Client: The target is vacuolar protein sorting-associated protein 2-like protein 1, from Mesangiospermae.

Target sequence: MSFLFGQKKSPAELLRENKRMLDKSIREIERERQGLQNQEKKLIAEIKKTAKQGQMGAVKVMAKDLIRTRHQITKFYALKSQLQGVSLRIQTLKSTQAMGEAMKGVTKAMGQMNRQMKPTSFAEDYARV

Starting minibinder: SLILRYLAQNVRNAARLARYYRDEAGDEAAARFFEDIRRESIEMYNDLAADERRRRRRRRRRQ

The two are predicted to dock like this:
């Protein structure tokens, strides 16, 4: 019996949850990136208008904002690419784990002993987190 | 920020998976894989958080 109270999720559940959270992260980054690109388009239009009015001091400030916006867009592209890579690597591990399931006769015998020996396992009714 | 919250959750999940594979499954390669993911997620979190702090300071201090 585990000393810790609370239910730990199975490895399969943890992998699914991790993949789900990564996918949520990817979607939110893409949403933020799209918003920044819309801001970029508006800022470019405002710079053109302000320049035609001869207000070159304001244009200089807007140009600095444009540069920052473009850098953030680039960072979000990179962050999205990194998380997509992590998600793919996790998917590859899931496929390897599924192949290991085909050998489950041996693993299940060991897993029965491991489940019985999981004295650090939590009670089924609670999870610490 | 919602992205920061999701990255923090990714860090916690990777840590749990690393501990499971090292301590219960005895799979050092899988444990190291999730330790790498944890490290990468922390780096992404810190970079984004620093950017957000700089933007917040500029707005608050300079109008």
């Amino acid at each position: 019996m585990s000393f810790l109270f609370g239910q730990k999720k199975s490895p399969a559940e943890l992998l699914r949850e991790n993949k789900r959270m990564l996918d949520k992260s990817i979607r939110e980054i893409e949403r933020e990136r799209q918003g920044l690109q819309n801001q970029e388009k508006k800022l470019i239009a405002e710079i053109k208008k302000t320049a035609k009015q001869g207000q070159m001091g304001a244009v200089k400030v807007m140009a600095k904002d444009l540069i920052r916006t473009r850098h953030q867009i680039t960072k979000f592209y990179a962050l999205k690419s990194q998380l997509q890579g992590v998600s793919l690597r996790i998917q590859t591990l899931k496929s390897t784990q599924a192949m290991g399931e085909a050998m489950k006769g041996v693993t299940k015998a060991m897993g029965q002993m491991n489940r019985q020996m999981k004295p650090t396992s939590f009670a089924e009714d609670y999870a610490r987190v | 920020s919602l992205i920061l919250r999701y990255l923090a959750q990714n860090v916690r999940n990777a840590a749990r998976l690393a501990r499971y594979y090292r301590d219960e499954a005895g799979d050092e390669a899988a444990a190291r894989f999730f330790e790498d993911i944890r490290r990468e997620s922390i780096e992404m979190y810190n970079d984004l958080a620093a950017d957000e702090r700089r933007r917040r300071r500029r707005r608050r201090r300079r109008q």

Consultant: Every structure and binding outcome here is a prediction from modeled complexes, not a measurement.

Client: What does L17Y do in the binder's first helix?

Consultant: It is predicted to diminish binding greatly. Leu17 rests against the target's Leu14, Leu15 and Asn18, where tyrosine may be too bulky, though the design has no reliable pose to confirm that.

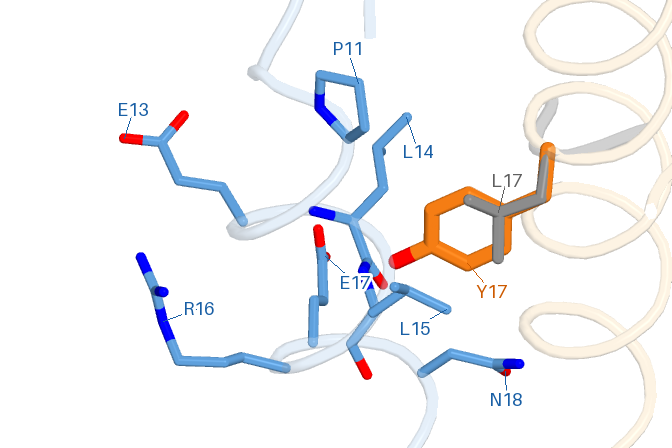
L17Y overlaid on the earlier pose near target Leu14, Leu15 and Asn18, with the old side chain gray, the new orange and target residues blue. The close-ups each come from a single predicted structure, whose polar contacts are dashed; the text goes by what most predictions agree on, which may be fewer bonds.

Client: And E40F, in the second helix?

Consultant: Predicted binding is essentially unchanged. A salt bridge to target Arg89 gives way to packing against target Gln82, perhaps an even trade. The starting design remains the incumbent.

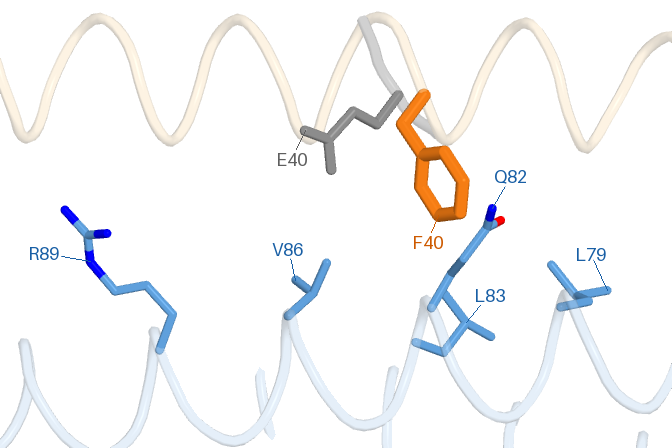
E40F near target Gln82 and Arg89.

Client: What about D51R, farther along that helix?

Consultant: That replacement is predicted to diminish binding sharply. Asp51 forms a salt bridge with target Lys75, which arginine would probably repel. No dependable pose emerges.

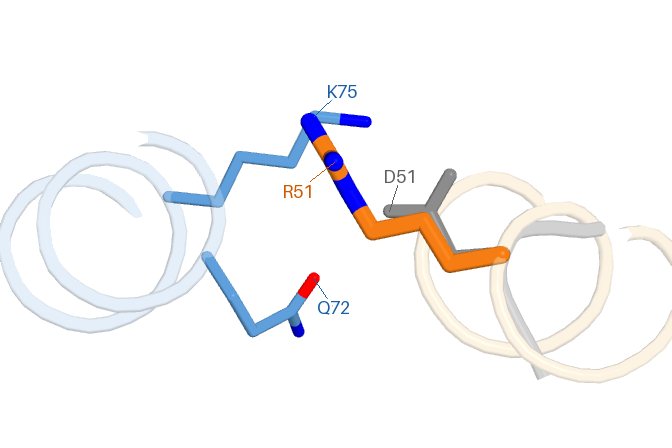
D51R overlaid on the earlier pose near target Gln72 and Lys75.

Client: How does N10V fare in the first helix?

Consultant: It is predicted to diminish binding. Asn10 touches target Met21 and hydrogen-bonds to target Ser25. Short, branched valine may fit poorly, but its pose is too uncertain to tell.

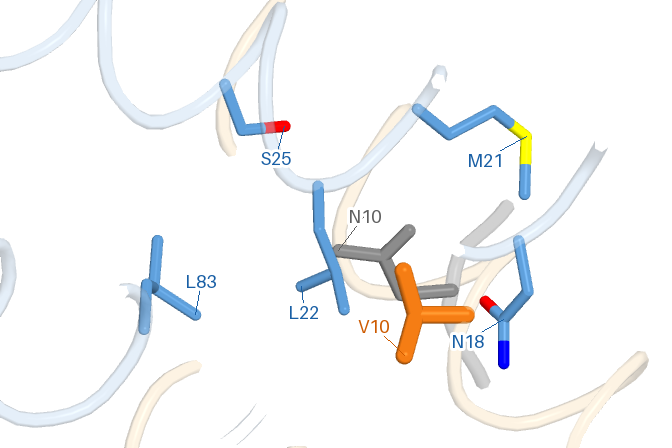
N10V near target Met21 and Ser25.

Client: Suppose we combine Y21L and E40D, one in each helix?

Consultant: Together they are predicted to diminish binding severely. Tyr21 only grazes the target's Pro11, Leu15 and Gln97, while shorter Asp40 might struggle to reach target Arg89. The pose is unresolved, and neither replacement can be singled out.

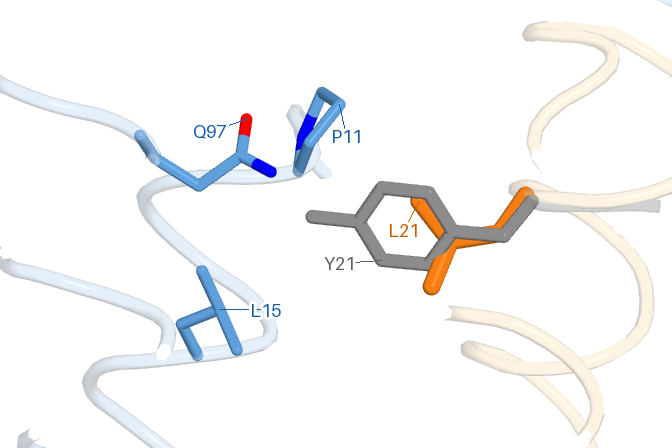
Y21L overlaid on the earlier pose near target Pro11, Leu15 and Gln97.

Client: What about A14N with Y20H, both in the first helix?

Consultant: This pair is predicted to boost binding and becomes the incumbent. Ala14 has no stable contact, whereas Asn14 hydrogen-bonds to target Asn18. His20 lies against target Pro11, as tyrosine does. The new bond may help, but the two effects cannot be separated.

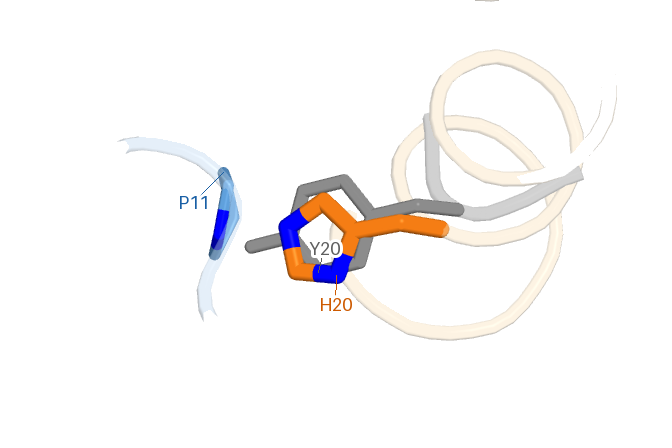
Y20H beside target Pro11.

Client: Does L48W change things in the second helix?

Consultant: It is predicted to diminish binding. Leu48 sits against target Phe76, and tryptophan reaches the target's Lys75 and Leu79 as well. The broader contact does not explain the loss.

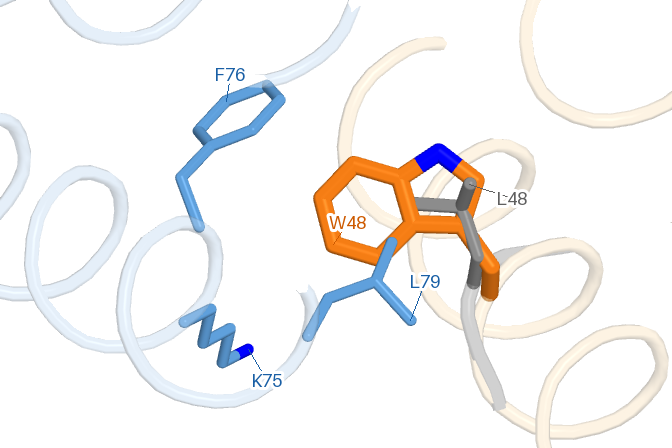
L48W near target Lys75, Phe76 and Leu79, with the old binder overlaid on the new pose.

Client: And A30T, early in that helix?

Consultant: A30T is predicted to boost binding, so it joins the incumbent. Alanine makes no lasting contact, while threonine brushes the target's Leu93 and Gln97. It may fill a little space at the edge, though such light contact is thin evidence.

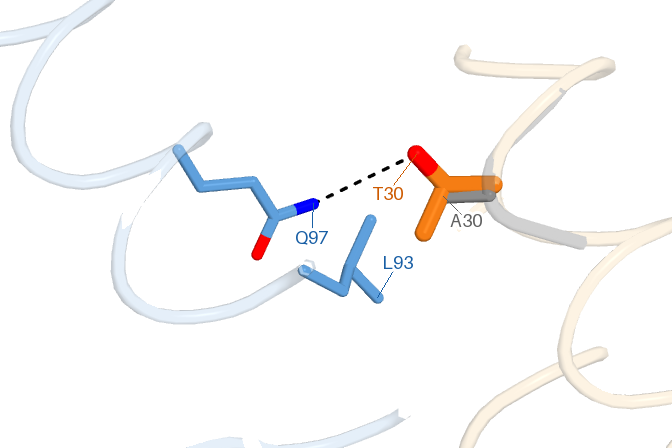
A30T near target Leu93 and Gln97.

Client: What happens with D51E and R54W, toward that helix's other end?

Consultant: The combination is predicted to diminish binding. Glu51 keeps the salt bridge to target Lys75. Trp54 removes a positive charge near that lysine and leans on target Arg68, while binder Arg58 loses its packing there. The cause remains unclear.

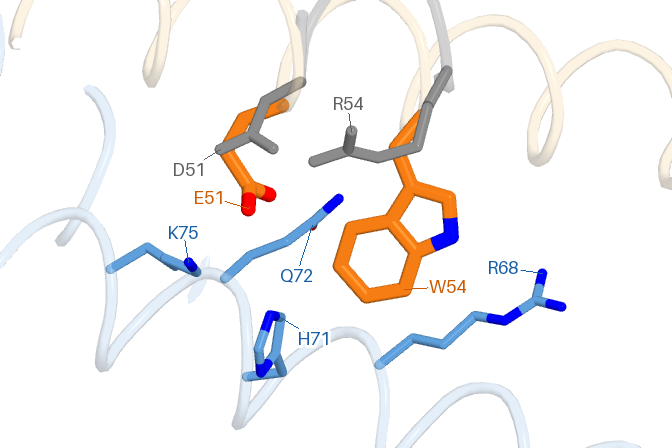
D51E and R54W near target Arg68 and Lys75.

Client: How about Y6D in the first helix?

Consultant: It is predicted to diminish binding substantially. Tyr6 covers the target's Met21, Lys24 and Ser25. Aspartate gains a salt bridge to that lysine but sits near target Glu28, so lost packing and repulsion probably outweigh the gain.

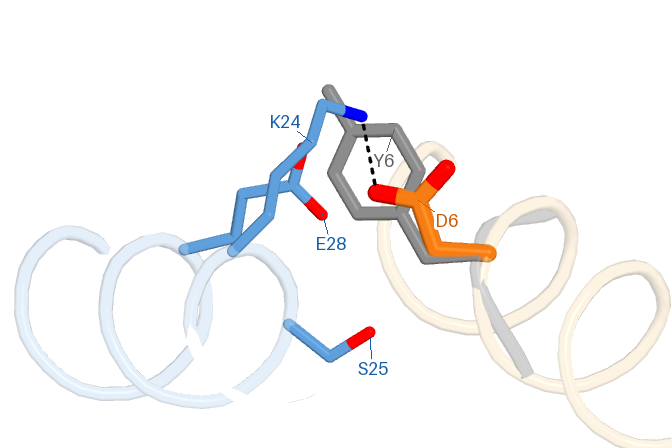
Y6D near target Lys24, Ser25 and Glu28, with the old binder overlaid on the new pose.

Client: And N10L, a turn along?

Consultant: Leucine is predicted to boost binding and enters the incumbent. By now Asn10 packs only against target Leu22, whereas Leu10 meets the target's Asn18, Met21 and Leu22. Binder Asn13 also gains a hydrogen bond to target Glu17. This largely hydrophobic patch seems to suit a side chain with more reach than valine.

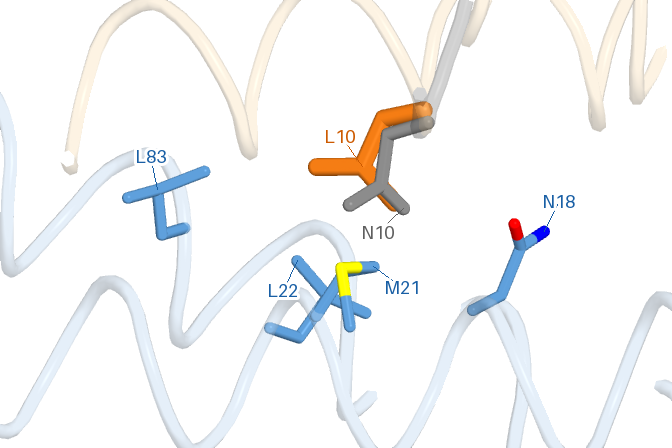
N10L near target Asn18, Met21 and Leu22.

Client: What does L7A do in the same helix?

Consultant: Trimming it is predicted to diminish binding. Leu7 only skims target Leu83; alanine loses that touch, and binder Leu48 shifts from target Phe76 to target Leu79. Leu7 may support the surrounding packing.

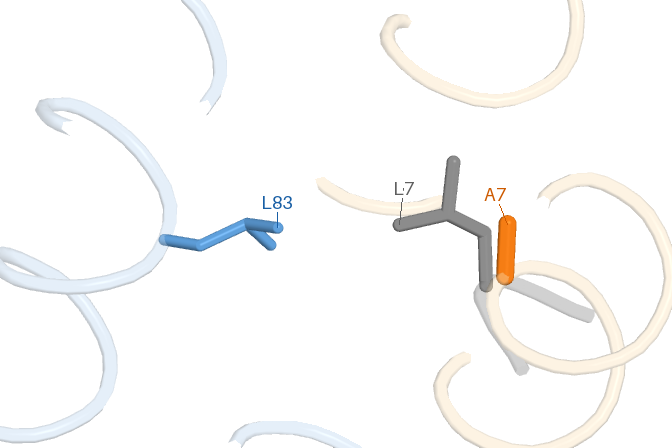
L7A near target Leu83.

Client: What about E40Y in the second helix?

Consultant: It is predicted to diminish binding markedly. Like phenylalanine, tyrosine exchanges the salt bridge with target Arg89 for contact with target Gln82, so that trade alone cannot explain the drop. Binder Asn13 also loses its contacts with the target's Leu14 and Glu17. The extra hydroxyl or the changed incumbent could matter.

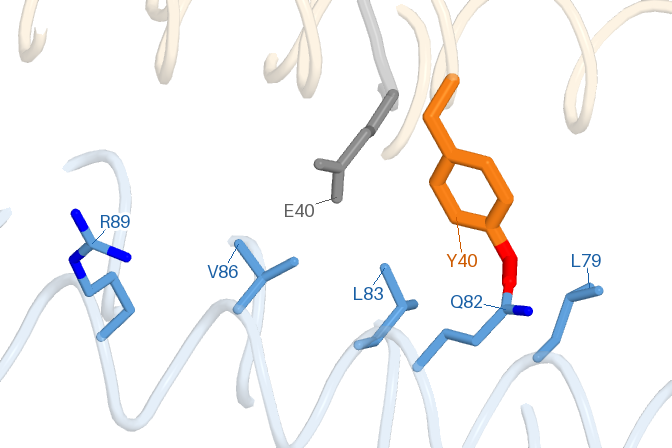
E40Y near target Gln82 and Arg89.

Client: And L10W?

Consultant: The replacement is predicted to diminish binding greatly. Tryptophan keeps the target's Asn18 and Leu22, gives up its Met21, and reaches its Leu83 and Val86. The large ring may wedge awkwardly between the target's helices.

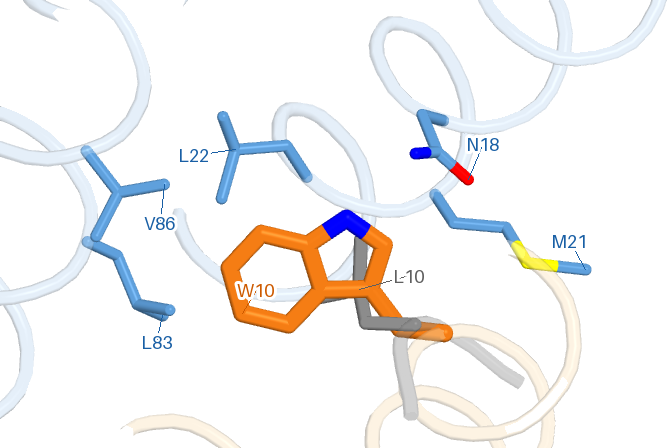
L10W near target Met21, Leu22, Leu83 and Val86.

Client: What if L10W comes with Y21H?

Consultant: That design, too, is predicted to diminish binding steeply. Trp10 makes the same contacts, while His21 keeps a faint touch on target Gln97 and loses the one on target Pro11. Tryptophan alone produces a large drop, so it is the likelier cause.

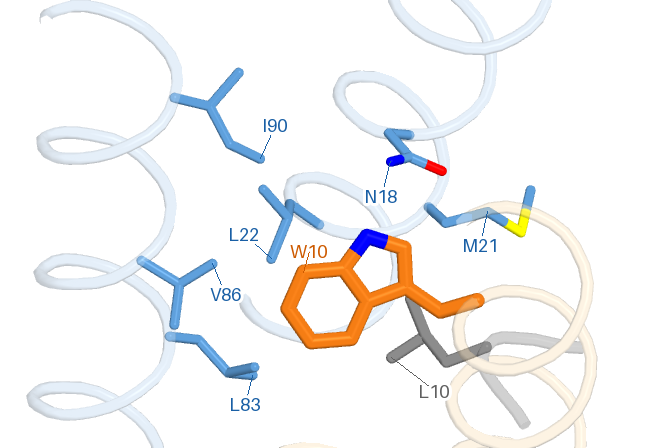
L10W near target Asn18, Leu22, Leu83 and Val86.

Client: How do I37F and M44Q fare in the second helix?

Consultant: They are predicted to diminish binding. Ile37 nestles against the target's Val86 and Ile90; phenylalanine swaps the latter for target Leu22. Met44 spans the target's Leu79, Gln82 and Leu83, but polar glutamine retains only the first. Binder Glu40 also loses its salt bridge. Either replacement could be spoiling the hydrophobic fit.

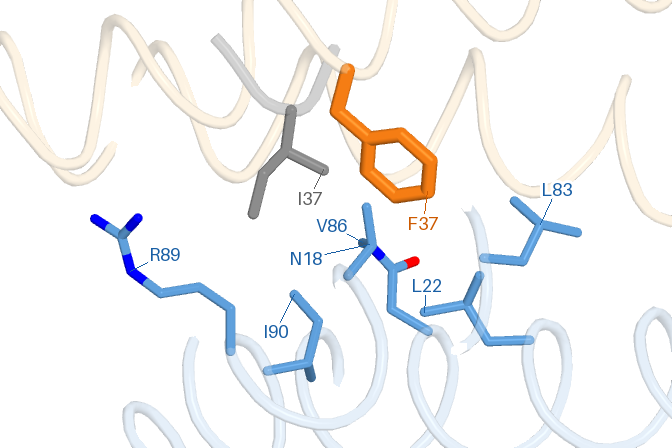
I37F near target Leu22, Val86 and Ile90.

Client: Which design is best overall?

Consultant: The incumbent carrying N10L, A14N, Y20H and A30T. Its modeled interface is confident, and together these replacements are predicted to boost binding greatly over the start.

Final sequence: SLILRYLAQLVRNNARLARHYRDEAGDEATARFFEDIRRESIEMYNDLAADERRRRRRRRRRQ

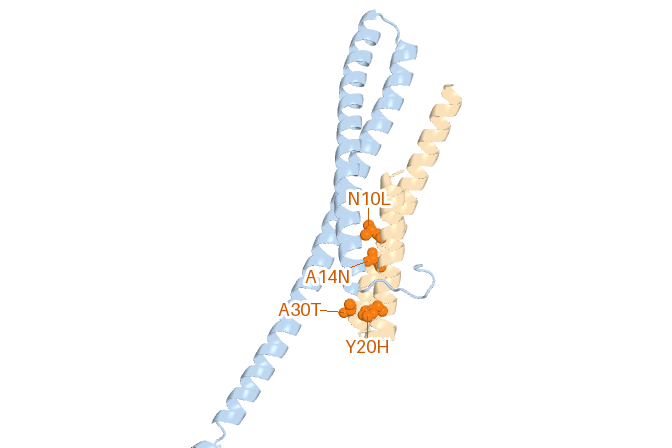
The final complex, with the target pale blue, the binder pale orange and the changed side chains as orange spheres.

Client: So what does this target want from a binder?

Consultant: The predictions favor moderately sized hydrophobic side chains along both helices. In the first, Leu10 covers the target's Met21 and Leu22, and Leu17 its Leu14 and Leu15, supported by Leu7 and aromatic Tyr6. In the second, Ile37, Met44 and Leu48 follow the target's face from Ile90 to Phe76. Binder Phe33 and Phe34, never varied, meet target Leu93.

Among polar residues, they favor Asp51 opposite target Lys75, Thr30 at the edge, and Asn14 and His20 as a pair. Glu40 pairs with target Arg89, although phenylalanine is tolerated there in the starting design.

On the binder, they argue against large rings at 10, 17 and 48, valine at 10, alanine at 7, aspartate at 6, tyrosine at 40 and arginine at 51. Touching more of the target does not by itself boost predicted binding.